The target is a DUF402 domain-containing protein from a Chloroflexota bacterium.

Target sequence: MHVAAPRSILFRSVFRGRVIYATPAWLLEEAADHVVIGLVAGSETAQLADGRSVQLERLANGTERLEPTPWHTTHCVWLMPFDVAYAIGHFWNAATGEFLGHYVNLQAPLRRTTLGFDAMDHVLDIVVDADGRWHWKDEDELAEAVRLGIFSADEAIAIRAEGERVVAQLDDLLPTGWETWWPDPTWPTLRLPADWRHVDR

Starting nanobody binder, numbered sequentially like the target: EVQLVESGGGLVQTGGSLRLSCTASGSISKFNVMGWYRQVPGTQYELVAGITRDGTTGYEDSVKGRFTISRDNAKNTLYLQMNSLKPEDTGMYYCAGAVYSSRWDSWGQGTQVTVSS

A model of the two together, with the target as the first chain:
């Protein structure tokens, strides 16, 4: 039995009024204190090109380049509480259904928009592998972001502190209730809407 | 951070072949997806080929049957075998890898491929 497609939304990372990441997603749940979105392999996304060091340099001087990236091999579900500075991702191999692990994206608190939700990516992440072991990802890139003036030193301290708070609570946060979710194969492939670059001021 | 370095580009006649290599400074086994992009400067990047950790491949329509992507996790190297090259294949070729975030974690600096008439 196939389930009717949920409402689609646009999730974006926005830095200083500029879109630096955009993905269409399925809105799986919207509650007073959180949302759950599903990112399906094959969806049309807009992402920064270049290696991470070059990406940061370009962000600092306003010359970032976003490119369509039409090929990904994972499905993921993001649980995103309001009023916190993180999101919890659950990832599967889209071809096999294999659980790959969790990802904690440190980010500015969600902001509702006409098209969906915006949050600035905070660079530092926590990767939790399928065995439950965790580690920091992109610590050097957070330090570089401070050196380049993307974040202040105080902002980087706050970003790290949020990550430490998440780590202290991982056992409570990782069970999302969406562990058996799978997209219906009859749902249409999501594309970026024409006005995906427009940021309300 | 894993750094990626491309090699194997060059000048080749129409109908010729090249094999690109992308060597990583660390393990590529953690990347759930790797791929090759190409760009003519001033234009949009084009995803040419991708490969998952389990070996599933995908190709842009214009290169299907002519290009083959492969990865050797033991050697931390991604390859692109390019056969039956056409002038339209001219461009800077980049390799990229991602763990399983929604963005590429590593990009190389690129290697030039020029296909002459």
């Amino acid at each position: 039995m196939h389930v009717a497609a949920p409402r689609s939304i646009l999730f974006r990372s926005v830095f200083r009024g500029r879109v630096i990441y955009a993905t269409p997603a399925w809105l799986l749940e919207e509650a007073a204190d959180h949302v759950v979105i599903g990112l399906v392999a094959g969806s049309e996304t807009a992402q920064l090109a270049d290696g991470r060091s070059v990406q940061l340099e370009r962000l600092a001087n306003g010359t970032e380049r976003l490119e369509p990236t039409p090929w990904h091999t994972t499905h993921c579900v993001w649980l995103m509480p309001f009023d916190v500075a993180y999101a919890i991702g659950h990832f599967w191999n889209a071809a096999t259904g294999e659980f790959l692990g969790h990802y904690v994206n440190l980010q500015a608190p969600l902001r509702r928009t006409t098209l969906g939700f915006d949050a600035m990516d905070h660079v530092l992440d926590i990767v939790v592998d399928a065995d439950g072991r965790w580690h920091w990802k992109d610590e050097d890139e957070l330090a570089e972001a401070v050196r380049l003036g993307i974040f202040s030193a105080d902002e980087a301290i706050a970003i790290r502190a949020e990550g430490e708070r998440v780590v202290a609570q991982l056992d409570d946060l990782l069970p999302t209730g969406w562990e058996t979710w799978w997209p219906d194969p009859t749902w249409p492939t999501l594309r970026l809407p024409a006005d995906w670059r427009h940021v309300d001021r | 951070e894993v750094q990626l370095v491309e090699s194997g580009g060059g000048l080749v006649q129409t109908g010729g072949s090249l094999r690109l290599s992308c060597t990583a400074s660390g393990s590529i086994s953690k990347f759930n997806v790797m791929g090759w992009y190409r760009q003519v400067p001033g234009t949009q990047y084009e995803l040419v080929a991708g490969i998952t950790r389990d070996g599933t491949t995908g190709y842009e329509d214009s290169v299907k049957g002519r290009f083959t992507i492969s990865r050797d996790n033991a050697k931390n190297t991604l390859y692109l075998q390019m056969n039956s090259l056409k002038p339209e294949d001219t461009g800077m070729y980049y390799c990229a890898g991602a763990v399983y975030s929604s963005r590429w974690d590593s990009w190389g600096q690129g290697t030039q491929v020029t296909v002459s008439s």

All structures and binding outcomes here were predicted computationally, and none has been measured.

## Design 1: I51F+Y100N

The binder's I51, in CDR2, grazed target W71, while its Y100, in CDR3, packed against target F91, G101 and Y103 and hydrogen-bonded to the H102 backbone. With I51F+Y100N, the binder was predicted to hold the target far less firmly. No reliable pose emerged. Losing the aromatic ring may have mattered, but the two changes could not be separated.

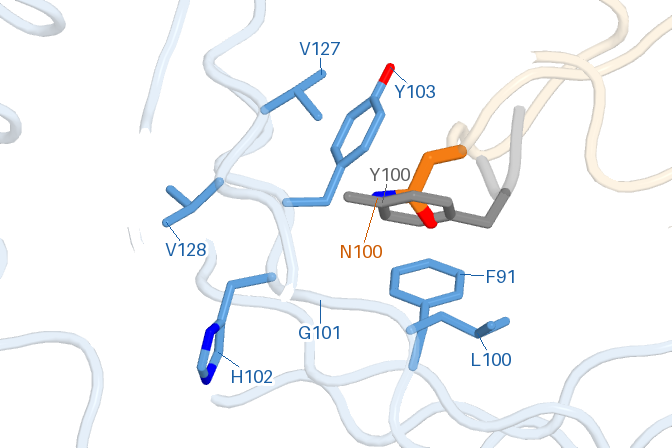
Y100N overlaid on the earlier pose near target F91, G101 and Y103, with the old side chain gray, the new one orange and target residues blue. In every panel, a dashed line is a polar contact in that particular model; the text goes by what most predictions agree on, which may be fewer bonds.

## Design 2: Y100K

Y100K alone replaced the ring that lay against target F91 and Y103. The current lead, still the starting nanobody, was predicted to remain much the better binder. The variant could not be placed confidently. A flexible, charged lysine probably substituted poorly for a flat ring on this largely hydrophobic patch.

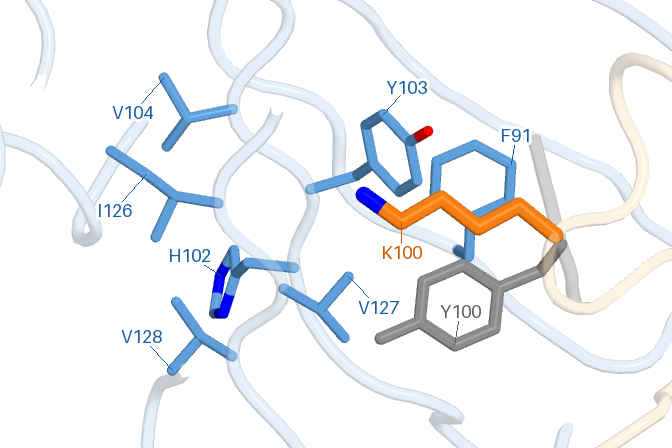
Y100K overlaid on the earlier pose near target F91, H102 and Y103.

## Design 3: M34W+R53Y

The binder's M34, in CDR1, brushed target W71, and its R53, in CDR2, had no consistent partner. The predicted outcome of M34W+R53Y was a loss of affinity. The pose was uncertain, and the sparse original contacts did not explain the loss.

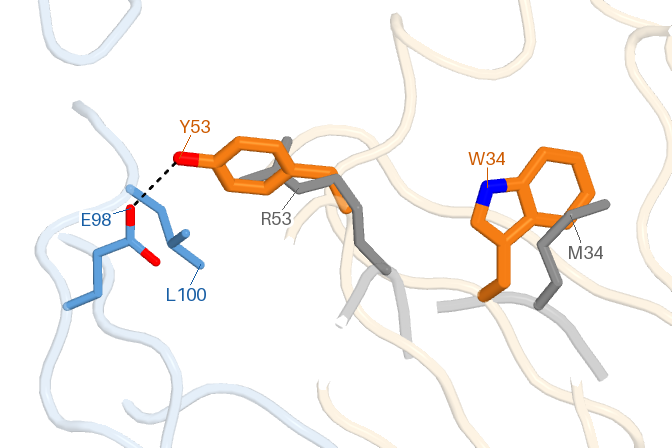
M34W+R53Y, with target E98 and L100.

## Design 4: D105P

The binder's D105, in CDR3, formed a salt bridge with target K137, close to the like-charged D138. Once D105P was introduced, binding was predicted to weaken. No dependable pose was found. Proline removes the charge and restricts the backbone, and either could have been responsible.

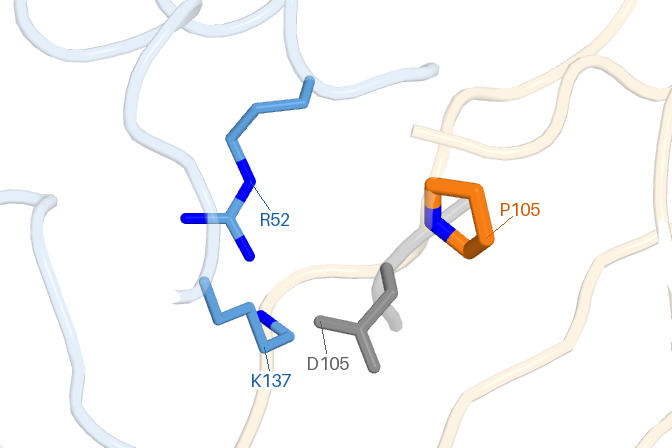
D105P overlaid on the earlier pose near target R52 and K137.

## Design 5: W104T+D105T

Next to the salt-bridging D105, the binder's W104 hydrogen-bonded through its backbone to target Q47. Predicted binding after W104T+D105T was about unchanged, so the current lead stayed. The binder adopted a different pose, with T104 skimming target Q47 and Q55, and T105 resting against target H72. The salt bridge thus seemed dispensable, at least in this other arrangement.

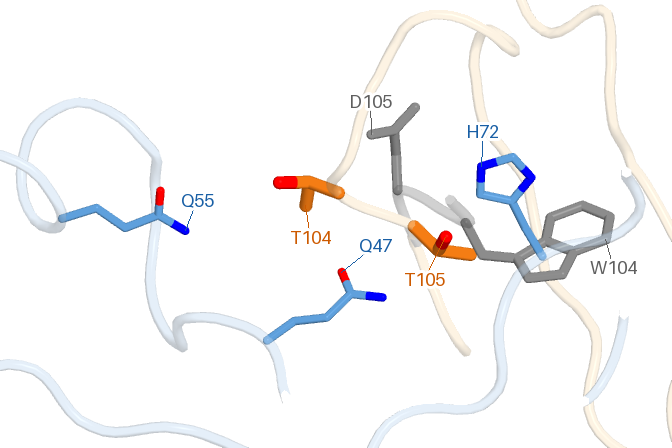
W104T+D105T near target Q47, Q55 and H72, with the old binder overlaid on the new pose.

## Design 6: S101Y+S102F

In CDR3, S101 lay against target Y103. The binder's S102 packed against and hydrogen-bonded to target Y21, and its backbone bonded to target Q47. For S101Y+S102F, the model expected binding to fall steeply. The pose was unresolved. Two bulky rings may have crowded a place suited to small residues, though neither could be blamed individually.

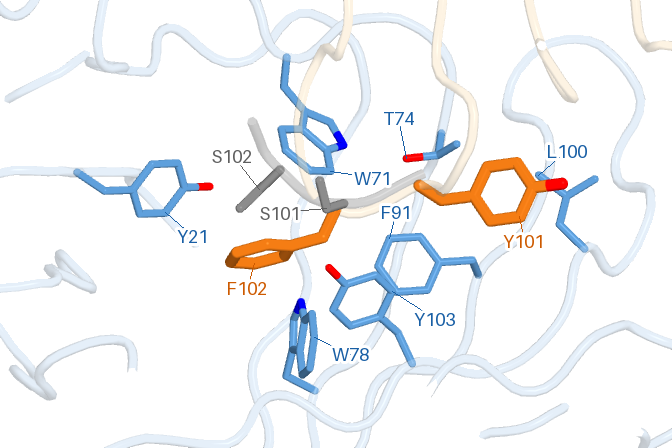
S101Y+S102F, with target Y21, W71, F91 and Y103.

## Design 7: G58E

The binder's G58, in CDR2, made only glancing contact with target W71. With G58E, the binder was predicted to grip the target more firmly, and this design became the current lead.

E58 hydrogen-bonded to the backbone of target T73, a reach that glycine lacks and a plausible source of the gain. Contacts also shifted elsewhere: framework Y37 gained a bond to the target's P70 backbone, while framework Y45 lost one to target R65.

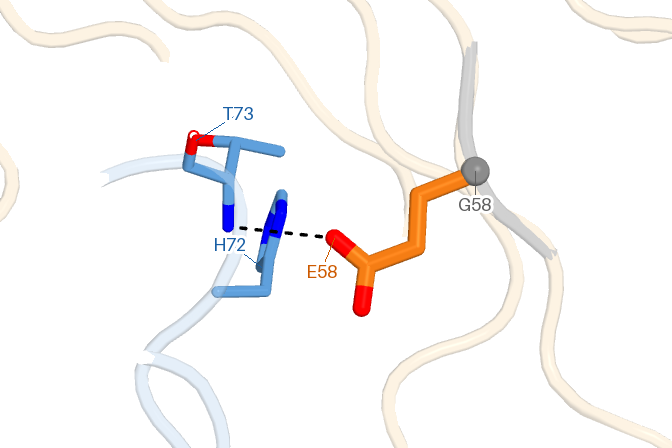
G58E near target H72 and T73, with the old binder overlaid on the new pose.

## Design 8: E58N

E58N replaced the glutamate that bonded to the target's T73 backbone with a shorter, neutral amide. The variant was predicted to outperform the current lead and took its place. N58 also hydrogen-bonded to target T73, and binder Y100 gained a bond to the target's V128 backbone. Polar contact with T73, rather than negative charge, appeared to be what helped.

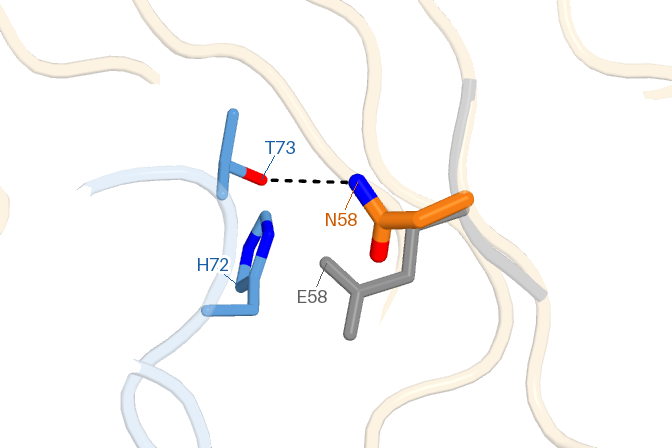
E58N, with target H72 and T73.

## Design 9: D105Y

D105Y put an aromatic ring in place of the aspartate paired with target K137. The prediction was a large loss of affinity. No trustworthy pose remained. Since threonine had been tolerated here alongside W104T, tyrosine's bulk may have mattered in addition to the missing charge.

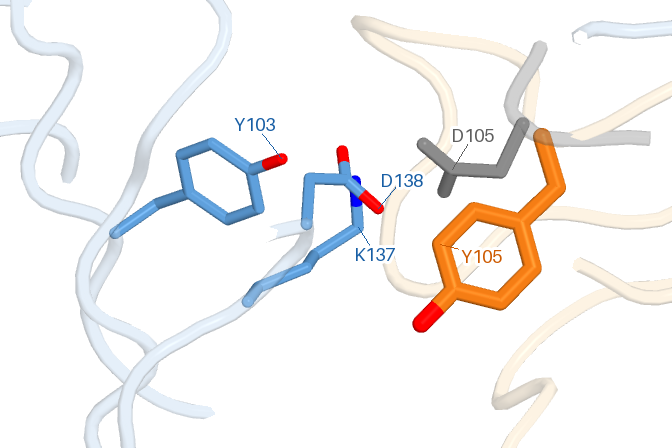
D105Y, with target Y103, K137 and D138.

## Design 10: N58G+S102P

The binder's N58 hydrogen-bonded to target T73, while its S102 bonded to target Y21 and Q47 and lay against W71. Introducing N58G+S102P was predicted to weaken binding greatly.

G58 had no lasting contact. P102 kept the backbone bond to target Q47 and packed against F91, but lacked the hydroxyl to bond with Y21. Reverting to glycine undid earlier gains, so proline's share of the loss was unclear.

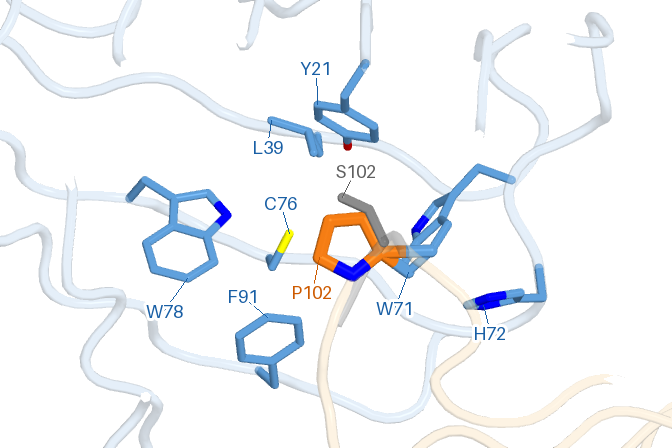
S102P, with target Y21, W71 and F91.

## Design 11: S101W

S101W greatly enlarged the serine that sat against target Y103. Predicted binding after this change was sharply reduced.

W101 packed against target F91, L100, G101 and V127, and its backbone bonded to target H72 and T74. However, framework Y37 and Q44 lost their packing against target H72 and P68. The tryptophan probably intruded on the patch used by binder Y100 and displaced the binder, so new local contacts did not mean a better fit.

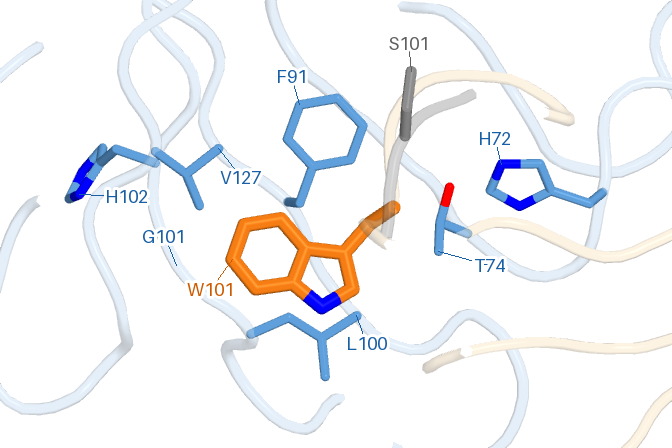
S101W near target F91, L100 and V127, with the old binder overlaid on the new pose.

## Design 12: T56S+Y100R

In CDR2, T56 packed against and hydrogen-bonded to target N93. The binder's Y100 covered target F91, L100 through Y103, and V127, and bonded to the V128 backbone. For T56S+Y100R, the model expected binding to drop.

S56 kept the hydrogen bond but not the packing. R100 formed a salt bridge with target D129 and bonded to the target's L100 backbone, but lost the ring's broad coverage. That trade was a likely cost, consistent with Y100K, although T56S may have contributed.

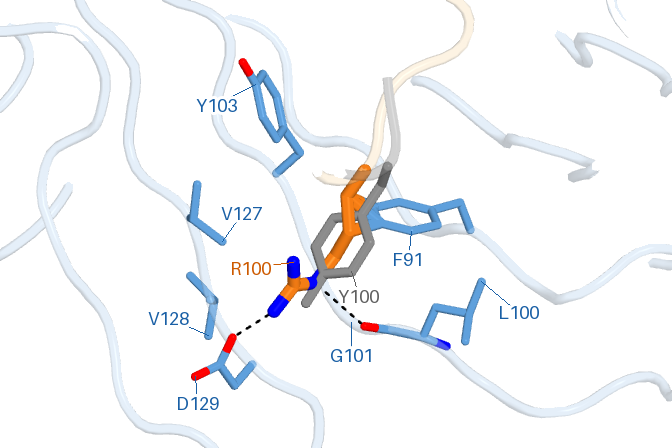
Y100R, with target F91, L100, Y103 and D129.

## Design 13: T56A+V99F

The binder's T56 engaged target N93, and its V99, in CDR3, packed against target V127 and K137. With T56A+V99F, the modelled binder held the target less firmly.

A56 lost the hydrogen bond and only brushed target N93 and T96. F99 kept target K137 but exchanged V127 for Y103, while binder Y100 lost its bond to the V128 backbone. Either the missing hydroxyl or a disturbed Y100 could have explained the decline.

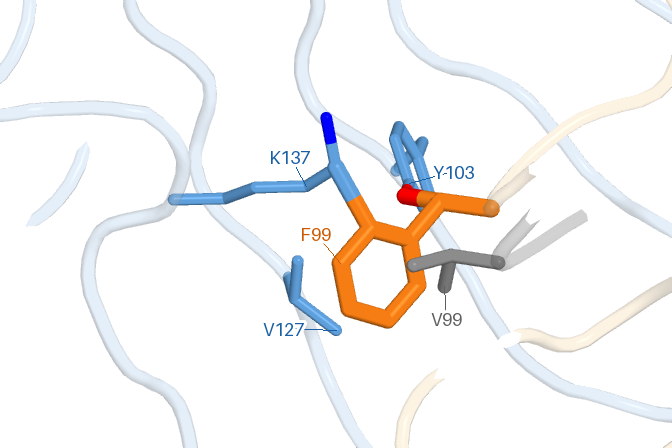
V99F, with target Y103, V127 and K137.

## Design 14: T52L

The binder's T52, in CDR2, lay just within reach of target T73 and N93. The T52L variant was predicted to surpass the current lead, and the change was carried forward with N58.

L52 packed against both residues, suggesting that its longer nonpolar side chain filled a gap. Binder V33 gained packing against target W71 and binder D54 a hydrogen bond to target N93, although N58 lost its bond to T73.

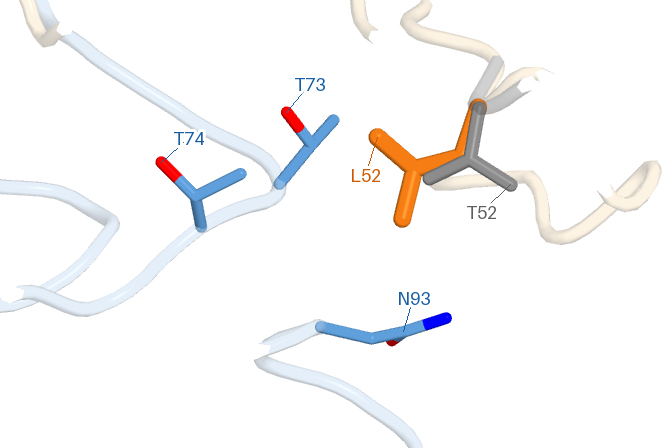
T52L, with target T73, T74 and N93.

## Design 15: G50T

The binder's G50, in CDR2, made slight contact with target H72 and T73. For G50T, the predicted result was lower affinity. T50 packed against target T73, but binder W104 lost its packing against target H72. There may have been too little room for a branched side chain.

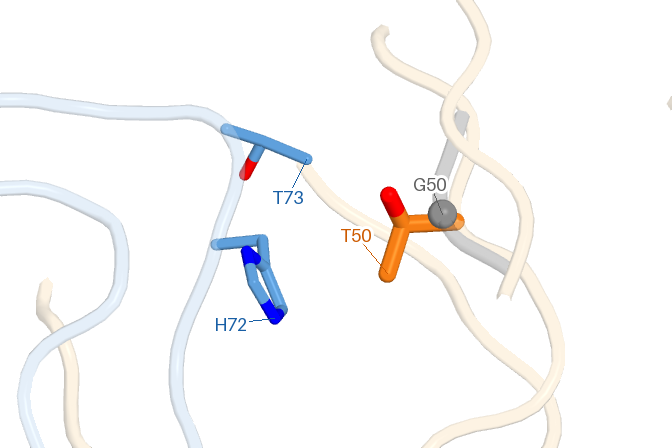
G50T, with target H72 and T73.

## Design 16: N58E+W104V

The binder's N58 now only grazed target H72 and T73. Its W104 packed against target Q47, W71 and H72, with a backbone bond to Q47. With N58E+W104V introduced, binding was predicted to improve, and both changes were kept.

E58 packed against target H72 and bonded to the T73 backbone. V104 retained the contacts with target Q47, and binder Y100 gained bonds to target T74 and L100. The smaller valine may have freed space around H72, but neither change was tested alone in this background.

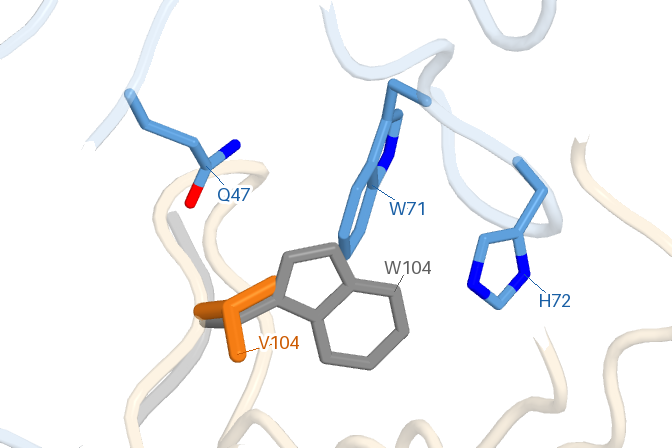
W104V, with target Q47, W71 and H72.

## What the target wants from a binder

Design 16 was the best overall, carrying T52L+G58E+W104V relative to the start. It had a confidently modelled interface and far stronger predicted binding than the starting nanobody.

Final sequence: EVQLVESGGGLVQTGGSLRLSCTASGSISKFNVMGWYRQVPGTQYELVAGILRDGTTEYEDSVKGRFTISRDNAKNTLYLQMNSLKPEDTGMYYCAGAVYSSRVDSWGQGTQVTVSS

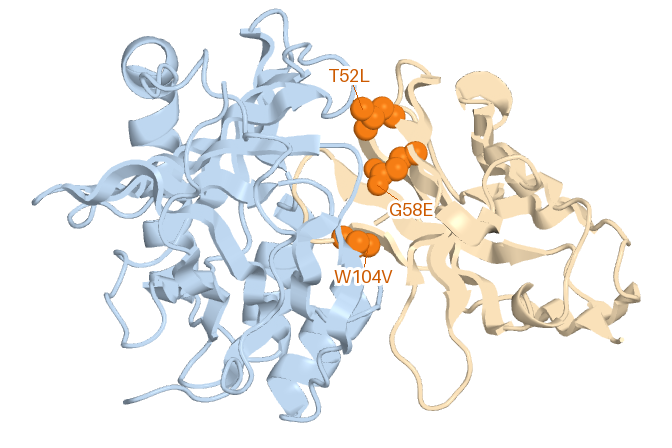
The final complex, with the target pale blue, the binder pale orange and side chains that differ from the start as orange spheres.

In CDR3, the predictions favor tyrosine at position 100, spread over the target's F91, Y103 and V127 patch, flanked by compact V99 and S101. They favor serine at 102 for bonding to target Y21, and aspartate at 105, which ended up paired with target R52 and K137. Valine sufficed at 104, where the backbone supplied the bond to target Q47.

In CDR2, they favor leucine at 52 against target T73 and N93, threonine at 56 for N93, and a polar side chain at 58 that reaches T73. Framework Y37, Q44, Y45, L47 and W107 added packing around target A49, D50 and the E67 to H72 stretch, but were never varied.

The predictions argue against lysine at binder position 100, tryptophan at 101, proline or tyrosine at 105, and threonine at 50. Less certainly, because they came with other changes, they also disfavor arginine or asparagine at 100 and phenylalanine at 99 or 102.